# Redesigning a minibinder against a WXG100 protein

The target is a WXG100 family type VII secretion protein from a Microthrixaceae bacterium. Its site ran along its helices and included the loops at its N-terminus and around its Trp-Lys-Gly motif.

Target sequence: MAQLGLDPEQMTQLSKTMKTEADSMDASAKKIDSKLRSAWWKGKDADKFRGDWEGRHRKALNDAARLLRDAAEHITRQVSEQNQASGH

Starting binder, 94 residues: MSEEEEKDLFEELIELIKKAQQKKYLPNPSLVALLAILFAEVPFMPLFEDVKEIPEDDEDFDKELFEILENFVENRKKAFKKIIKQIKRLLKKE

Structure prediction before any mutation:
Amino acid sequence: MAQLGLDPEQMTQLSKTMKTEADSMDASAKKIDSKLRSAWWKGKDADKFRGDWEGRHRKALNDAARLLRDAAEHITRQVSEQNQASGH
Amino acid sequence: MSEEEEKDLFEELIELIKKAQQKKYLPNPSLVALLAILFAEVPFMPLFEDVKEIPEDDEDFDKELFEILENFVENRKKAFKKIIKQIKRLLKKE
Repeated sequence: MAQLGLDPEQMTQLSKTMKTEADSMDASAKKIDSKLRSAWWKGKDADKFRGDWEGRHRKALNDAARLLRDAAEHITRQVSEQNQASGH
Repeated sequence: MSEEEEKDLFEELIELIKKAQQKKYLPNPSLVALLAILFAEVPFMPLFEDVKEIPEDDEDFDKELFEILENFVENRKKAFKKIIKQIKRLLKKE
């Protein structure tokens, strides 16, 4: 049996999971950023990690969350299109 | 989760992407989801390695900061496994 689309319930669950994980990444990035600003951690290792966080990792987390959220919304739209196509 | 288990799961994701591209019947949403997850997890690897290199016995290291970073790493590993399992289940239905 050829299937033109995937199981819409499983697609919806995947989309929901991706959105939840995107929200979790955003929350974690804010928590890490806030704690790095306030934590009493000094020295060469601290300077290196703060530099890497500010210069690379914070943006990577934000971009990843945006990518996951955008992909989840795309999946949700495809579920809607599949349901409409079955209306005939 | 060991480093070998993480590499096995990553290789499995690559194989899932190859299967999705070969089937022609797989809609763009499945390919978008696979690519989005690949691109979302790959940028985290440098952060995971940086967290591992934080000295555990650094007297000046803030315990709360370490817990936040360690929990983040563990939560991302769990999320990666969960999403891979959902994609595998999704792709088994033809």

The binder met the target mainly through its second and fourth helices. Each round's changes were made to the best design so far, called the parent, and judged against it. All structures and effects on binding came from a predictive model, not from experiments.

## Round 1: phenylalanine in place of Leu69, lysine in place of Glu94

This pair was predicted to bind worse, and the parent stayed. In the fourth helix, phenylalanine touched target Ile32 and Phe49 just as leucine had, while binder Ile68 lost Ile32, possibly through crowding. Neither residue at the binder's C-terminal position 94 made steady contact.

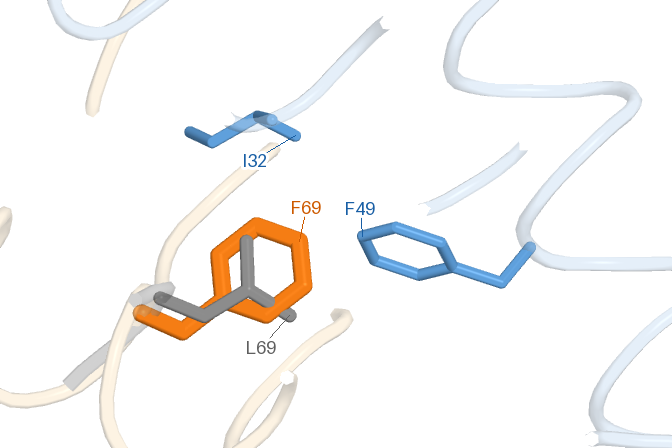
Phenylalanine (orange) in place of Leu69 (gray), with target Ile32 and Phe49 (blue). Each close-up shows one of several predicted models, with close polar atoms joined by dashes; the text counts only contacts that most of the models share.

## Round 2: valine in place of Ser30, tyrosine in place of Glu41

The modelled interface improved, and both changes entered the parent. In the second helix, serine had only grazed target Leu6, whereas valine settled against it, a natural nonpolar pairing. Binder Arg76 also gained a hydrogen bond to target Ser24. Position 41 had no steady contact before or after, but credit could not be divided.

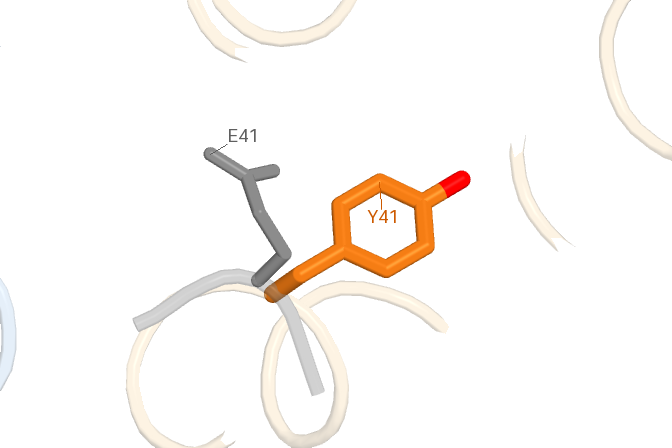
Tyrosine in place of Glu41, with no target residue close enough to draw.

## Round 3: leucine in place of Ala33, glutamate in place of Asp60

The changes were predicted to be neutral and were not kept. Leucine retained alanine's contact with target Met18 and reached Ile75, but binder Pro29 and Val32 lost contacts, perhaps cancelling the gain. Glutamate, like aspartate, only skimmed the target's Trp40 loop.

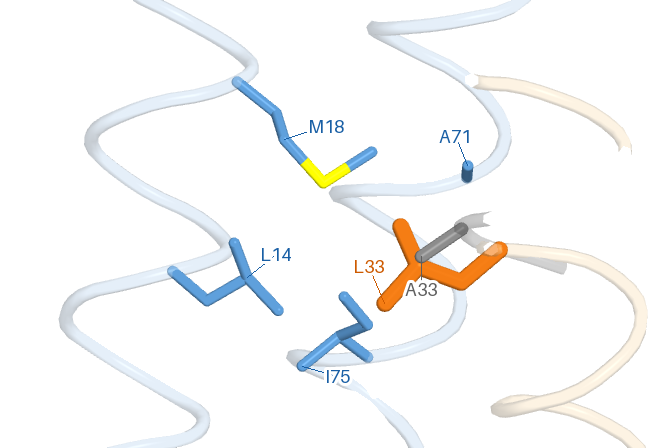
Leucine in place of Ala33, with target Leu14, Met18, Ala71 and Ile75.

## Round 4: alanine in place of both Asp60 and Asp62

This variant was inferior by the score and was dropped. Binder Asp62, in a loop, had formed a salt bridge with target Lys35 and rested on Ala39; alanine did neither. Since Asp60 had been marginal, the lost charge pair seemed the likelier cause.

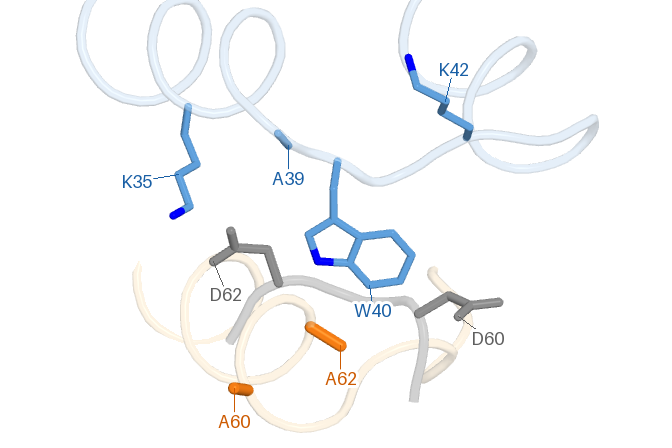
Alanine in place of Asp62 and Asp60, with target Lys35, Ala39, Trp40 and Lys42.

## Round 5: glycine in place of Pro29, phenylalanine in place of Leu47

Predicted binding was about the same, so the parent stood. Glycine gave up proline's packing against target Leu6, Met11 and Gln78, making a backbone hydrogen bond to Gln78 instead. Phenylalanine kept leucine's partners, target Phe49 and His57, and added Ile32 and Trp53. One change may have offset the other.

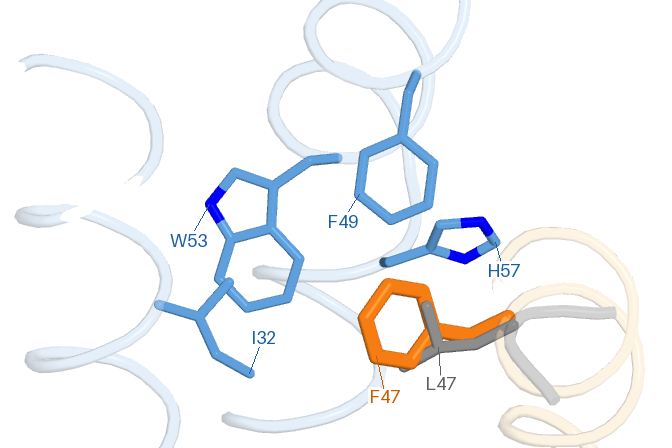
Phenylalanine in place of Leu47, with target Ile32, Phe49, Trp53 and His57.

## Round 6: proline in place of Asp60, glutamate in place of Phe80

Together these were predicted to destabilize the complex, and both were discarded. Neither position had firm target contacts to lose, though binder Pro29 and Arg76 shed some packing. The cause may have been indirect: proline can disturb a helix, and glutamate might have unsettled the binder's own nonpolar packing.

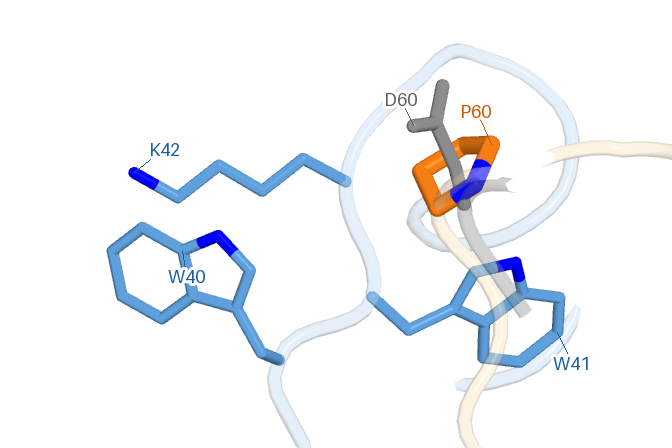
Proline in place of Asp60, with target Trp40, Trp41 and Lys42.

## Round 7: aspartate in place of Leu47, isoleucine in place of Phe80

The variant was predicted to bind far worse and was rejected. Aspartate lost target Phe49 and His57, merely brushing Arg56, and the whole binder shifted. A short, charged side chain was probably a poor substitute against that aromatic patch. Position 80 still made no steady contact.

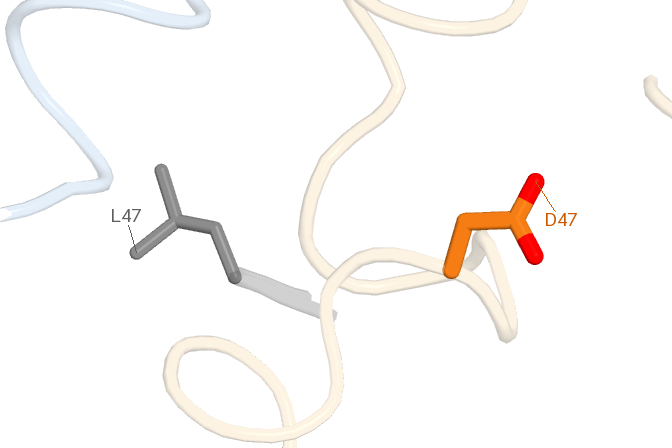
Aspartate in place of Leu47, with the old binder laid onto the new pose and no target residue close enough to draw.

## Round 8: lysine in place of Leu69, glutamate in place of Arg89

The modelled interface deteriorated, leaving the parent in place. Lysine abandoned target Ile32 and Phe49, which offered its charge no partner, and binder Leu65 and Phe72 lost nearby packing. Further along the helix, glutamate scarcely reached target Gln10, where arginine had rested. Either loss could have mattered.

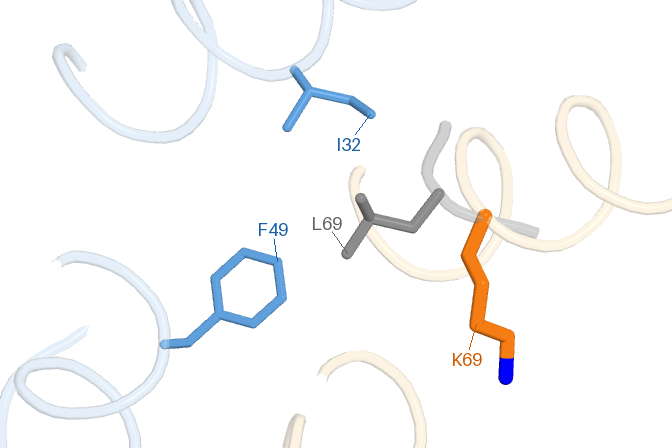
Lysine in place of Leu69, with target Ile32 and Phe49.

## Round 9: phenylalanine in place of Ala36, leucine in place of Phe61

By the score this was a tie, and neither change was adopted. Alanine had lightly touched target Met18, Leu67, Leu68 and Ala71, yet the larger ring found no steady partner. Leucine preserved the contact with target Trp41, suggesting that binder position 61 did not require an aromatic ring.

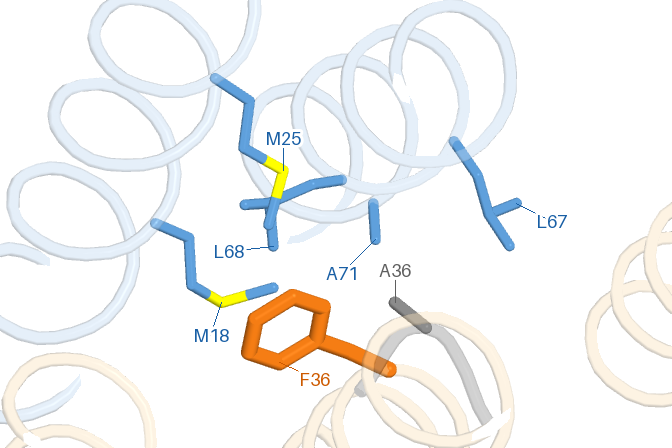
Phenylalanine in place of Ala36, with target Met18, Met25, Leu67, Leu68 and Ala71.

## Round 10: serine in place of Leu47, asparagine in place of Lys82

These changes were predicted to be strongly deleterious and were set aside. Serine lost target Phe49 and His57, and asparagine kept little of lysine's contact with target Thr17. Taken with round 7, this suggested that position 47 needed nonpolar bulk, although neither round tested it alone.

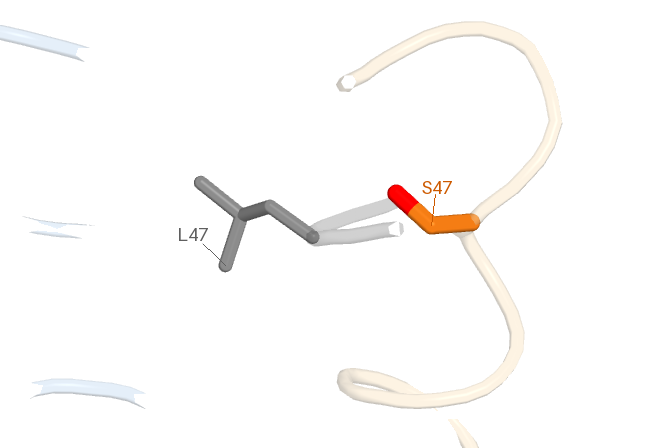
Serine in place of Leu47, with the old binder laid onto the new pose and no target residue close enough to draw.

## Round 11: valine in place of Ala33, aspartate in place of Ala40

The pair was predicted to bind worse and went no further. Both alanines had sat in the second helix against nonpolar surfaces. Valine lost target Met18 and only grazed Ala71, while aspartate lost target Ala64 and Leu68, where burying a charge would probably be costly.

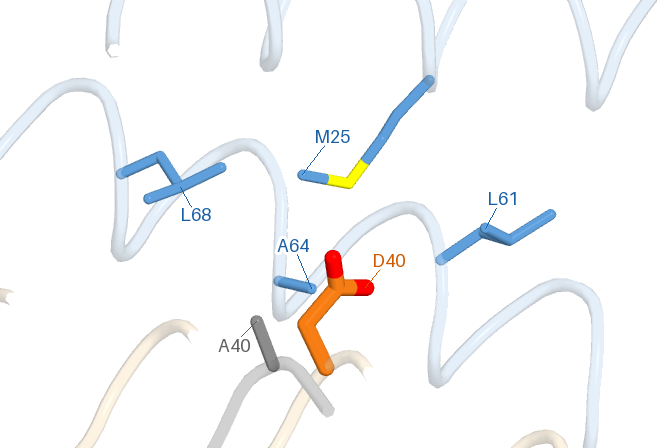
Aspartate in place of Ala40, with target Met25, Leu61, Ala64 and Leu68.

## Round 12: tryptophan in place of Ile68, threonine in place of Leu90

The parent remained superior by the score. Tryptophan added target Ile32 to isoleucine's contacts with Lys31 and Lys35, although binder Glu64 stopped packing against Lys35. The shorter, more polar threonine held target Met11 but lost Leu6 and Gln10, which may have outweighed any gain.

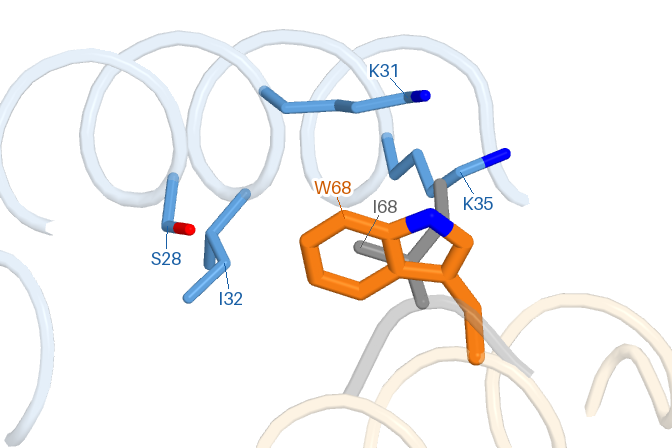
Tryptophan in place of Ile68, with target Ser28, Lys31, Ile32 and Lys35.

## Round 13: methionine in place of Val30, leucine in place of Glu64

This variant was predicted to bind far worse and was abandoned. The model could not place it with confidence, so its contacts were unknown. In the parent, valine had lain against target Leu6 and glutamate had formed a salt bridge with target Lys35, which leucine could not reproduce.

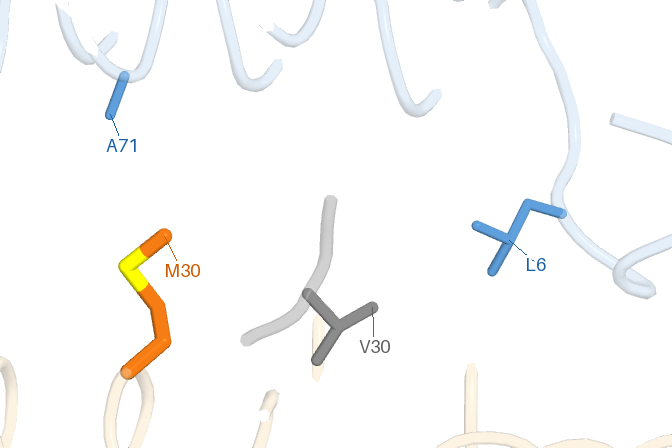
Methionine in place of Val30, with target Leu6 and Ala71, the variant laid onto the parent's pose.

## Round 14: threonine in place of Gln86, phenylalanine in place of Leu90

The modelled interface deteriorated sharply, and the parent was retained. Glutamine had packed against target Leu14 and Thr17 and hydrogen-bonded to the latter; threonine, apparently too short, did none of this. Phenylalanine kept target Leu6, Gln10 and Met11 and added Leu14, but the extra coverage did not rescue the pair.

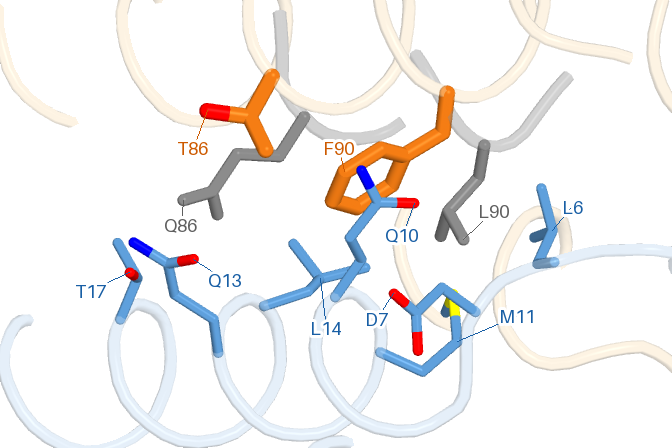
Phenylalanine in place of Leu90 and threonine in place of Gln86, with target residues including Leu6, Gln10, Met11, Leu14 and Thr17.

## Round 15: glutamate in place of Ile37, methionine in place of Phe61

The combination was predicted to be neutral and was not carried forward. Isoleucine had hardly touched target Leu68, and glutamate sat near the like-charged target Glu21 without an evident net penalty. Methionine maintained contact with target Trp41, as leucine had earlier.

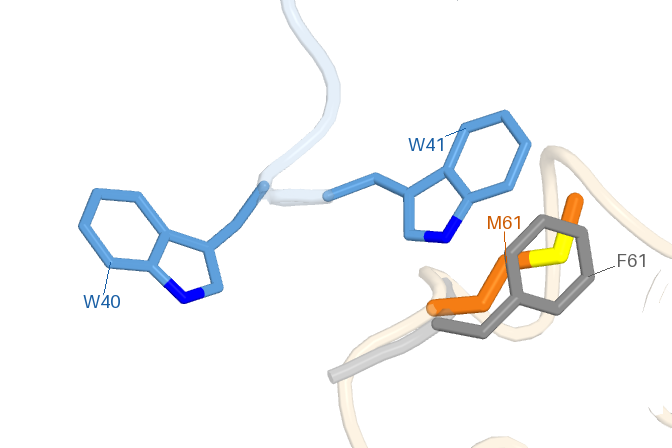
Methionine in place of Phe61, with target Trp40 and Trp41.

## Round 16: histidine in place of Asn28, valine in place of Ile87

The modelled interface fared about equally well, and the parent stayed. Histidine gave up asparagine's hydrogen bond to target His74 and only brushed Leu4 and Leu6, so that bond appeared dispensable. Valine, still branched and nonpolar, kept isoleucine's contact with target Leu14.

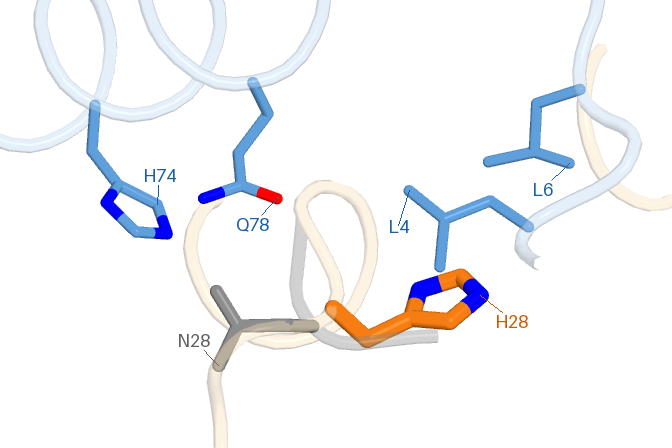
Histidine in place of Asn28, with target Leu4, Leu6, His74 and Gln78.

## Round 17: phenylalanine in place of both Leu47 and Leu90

The two rings were predicted to destabilize the complex and were not kept. Position 47 made the same broader contacts as in round 5, while position 90 traded target Leu6 for Leu14. Both variants with phenylalanine at 90 fell behind, hinting that leucine fitted better there, though the change was never isolated.

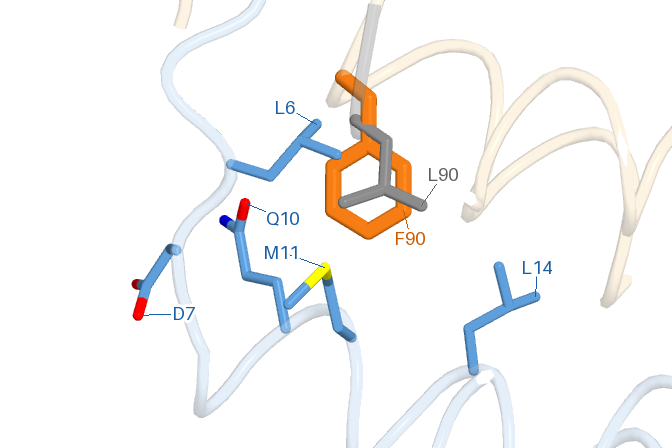
Phenylalanine in place of Leu90, with target Leu6, Asp7, Gln10, Met11 and Leu14.

## Round 18: glutamate in place of Asp60, leucine in place of Glu94

This pair was predicted to be beneficial and became the parent. Leucine gave the previously unengaged C-terminus a nonpolar contact with target Leu6, and binder Pro27 gained target Leu4. Glutamate at 60 again only skimmed target Trp40, as in the neutral round 3, making leucine the more plausible contributor.

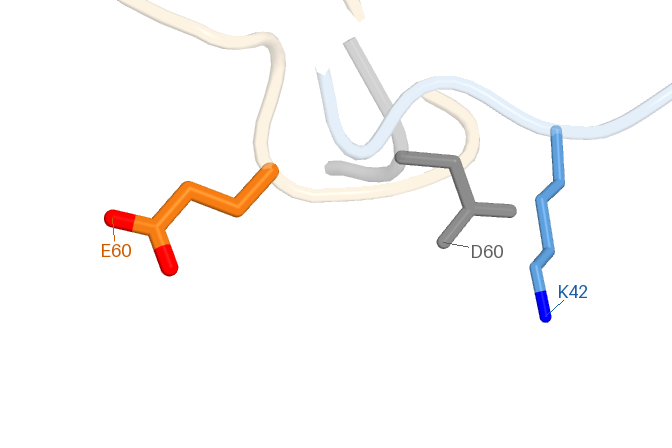
Glutamate in place of Asp60, with target Lys42.

## Round 19: leucine in place of Phe44, glycine in place of Ala79

The variant was predicted to bind better, and both changes were kept. In the second helix, leucine retained target Leu61 and Ala64 and exchanged Met25 for Ala60. In the fourth, glycine largely withdrew from target Glu21, against which binder Ile83 now packed. Smaller side chains may have let the helices settle, but the contacts did not establish this.

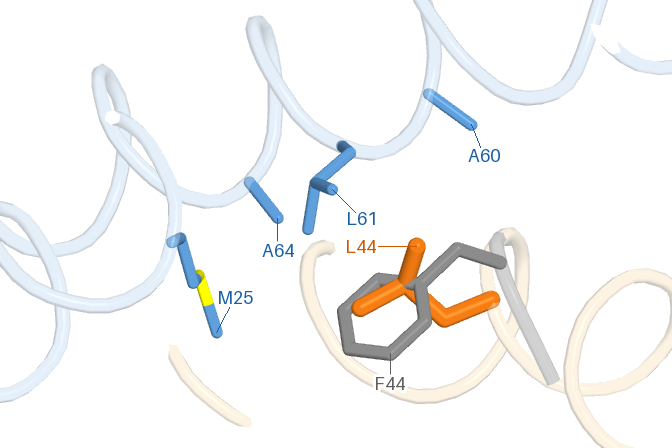
Leucine in place of Phe44, with target Met25, Ala60, Leu61 and Ala64.

## The resulting design

The best design came from round 19 and carried Val30, Tyr41, Leu44, Glu60, Gly79 and Leu94. It was predicted to bind far better than the start, with a confidently modelled interface.

Final sequence: MSEEEEKDLFEELIELIKKAQQKKYLPNPVLVALLAILFAYVPLMPLFEDVKEIPEDDEEFDKELFEILENFVENRKKGFKKIIKQIKRLLKKL

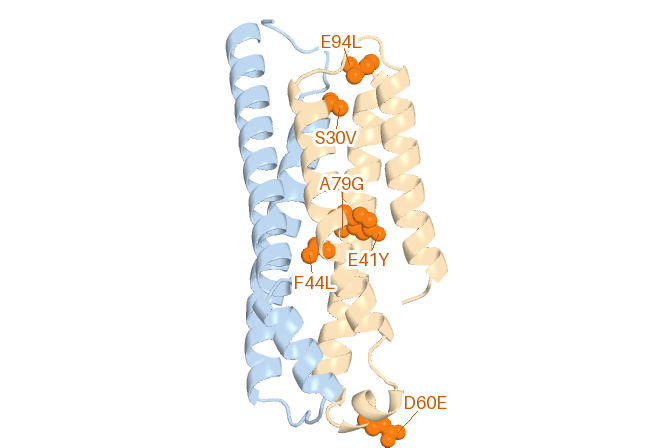
The final complex, with the target pale blue, the binder pale orange and side chains that differ from the start as orange spheres.

## What this target wants from a binder

The predictions favored nonpolar coverage along the target's helices and N-terminal loop, although paired changes left each position's role an inference. Binder Val30, Leu90 and Leu94 gathered around target Leu6. Position 47 suited a large hydrophobic residue against target His57 and its aromatic neighbors, and position 69 suited leucine against target Ile32 and Phe49. Alanine at 40 and leucine at 44 fitted around target Ala64, while binder Leu65 and Phe72, never varied, supplied further packing.

Among polar contacts, the predictions favored keeping binder Asp62 and Glu64 beside target Lys35, and the long Gln86 for its hydrogen bond to target Thr17. Binder Arg76, also untested, paired with target Glu21 and Ser24.

They disfavored charges at binder positions 40, 47 and 69, and short polar residues at 47, 86 and 90. Bulk alone was no remedy: no variant that introduced phenylalanine or tryptophan was predicted to beat its parent.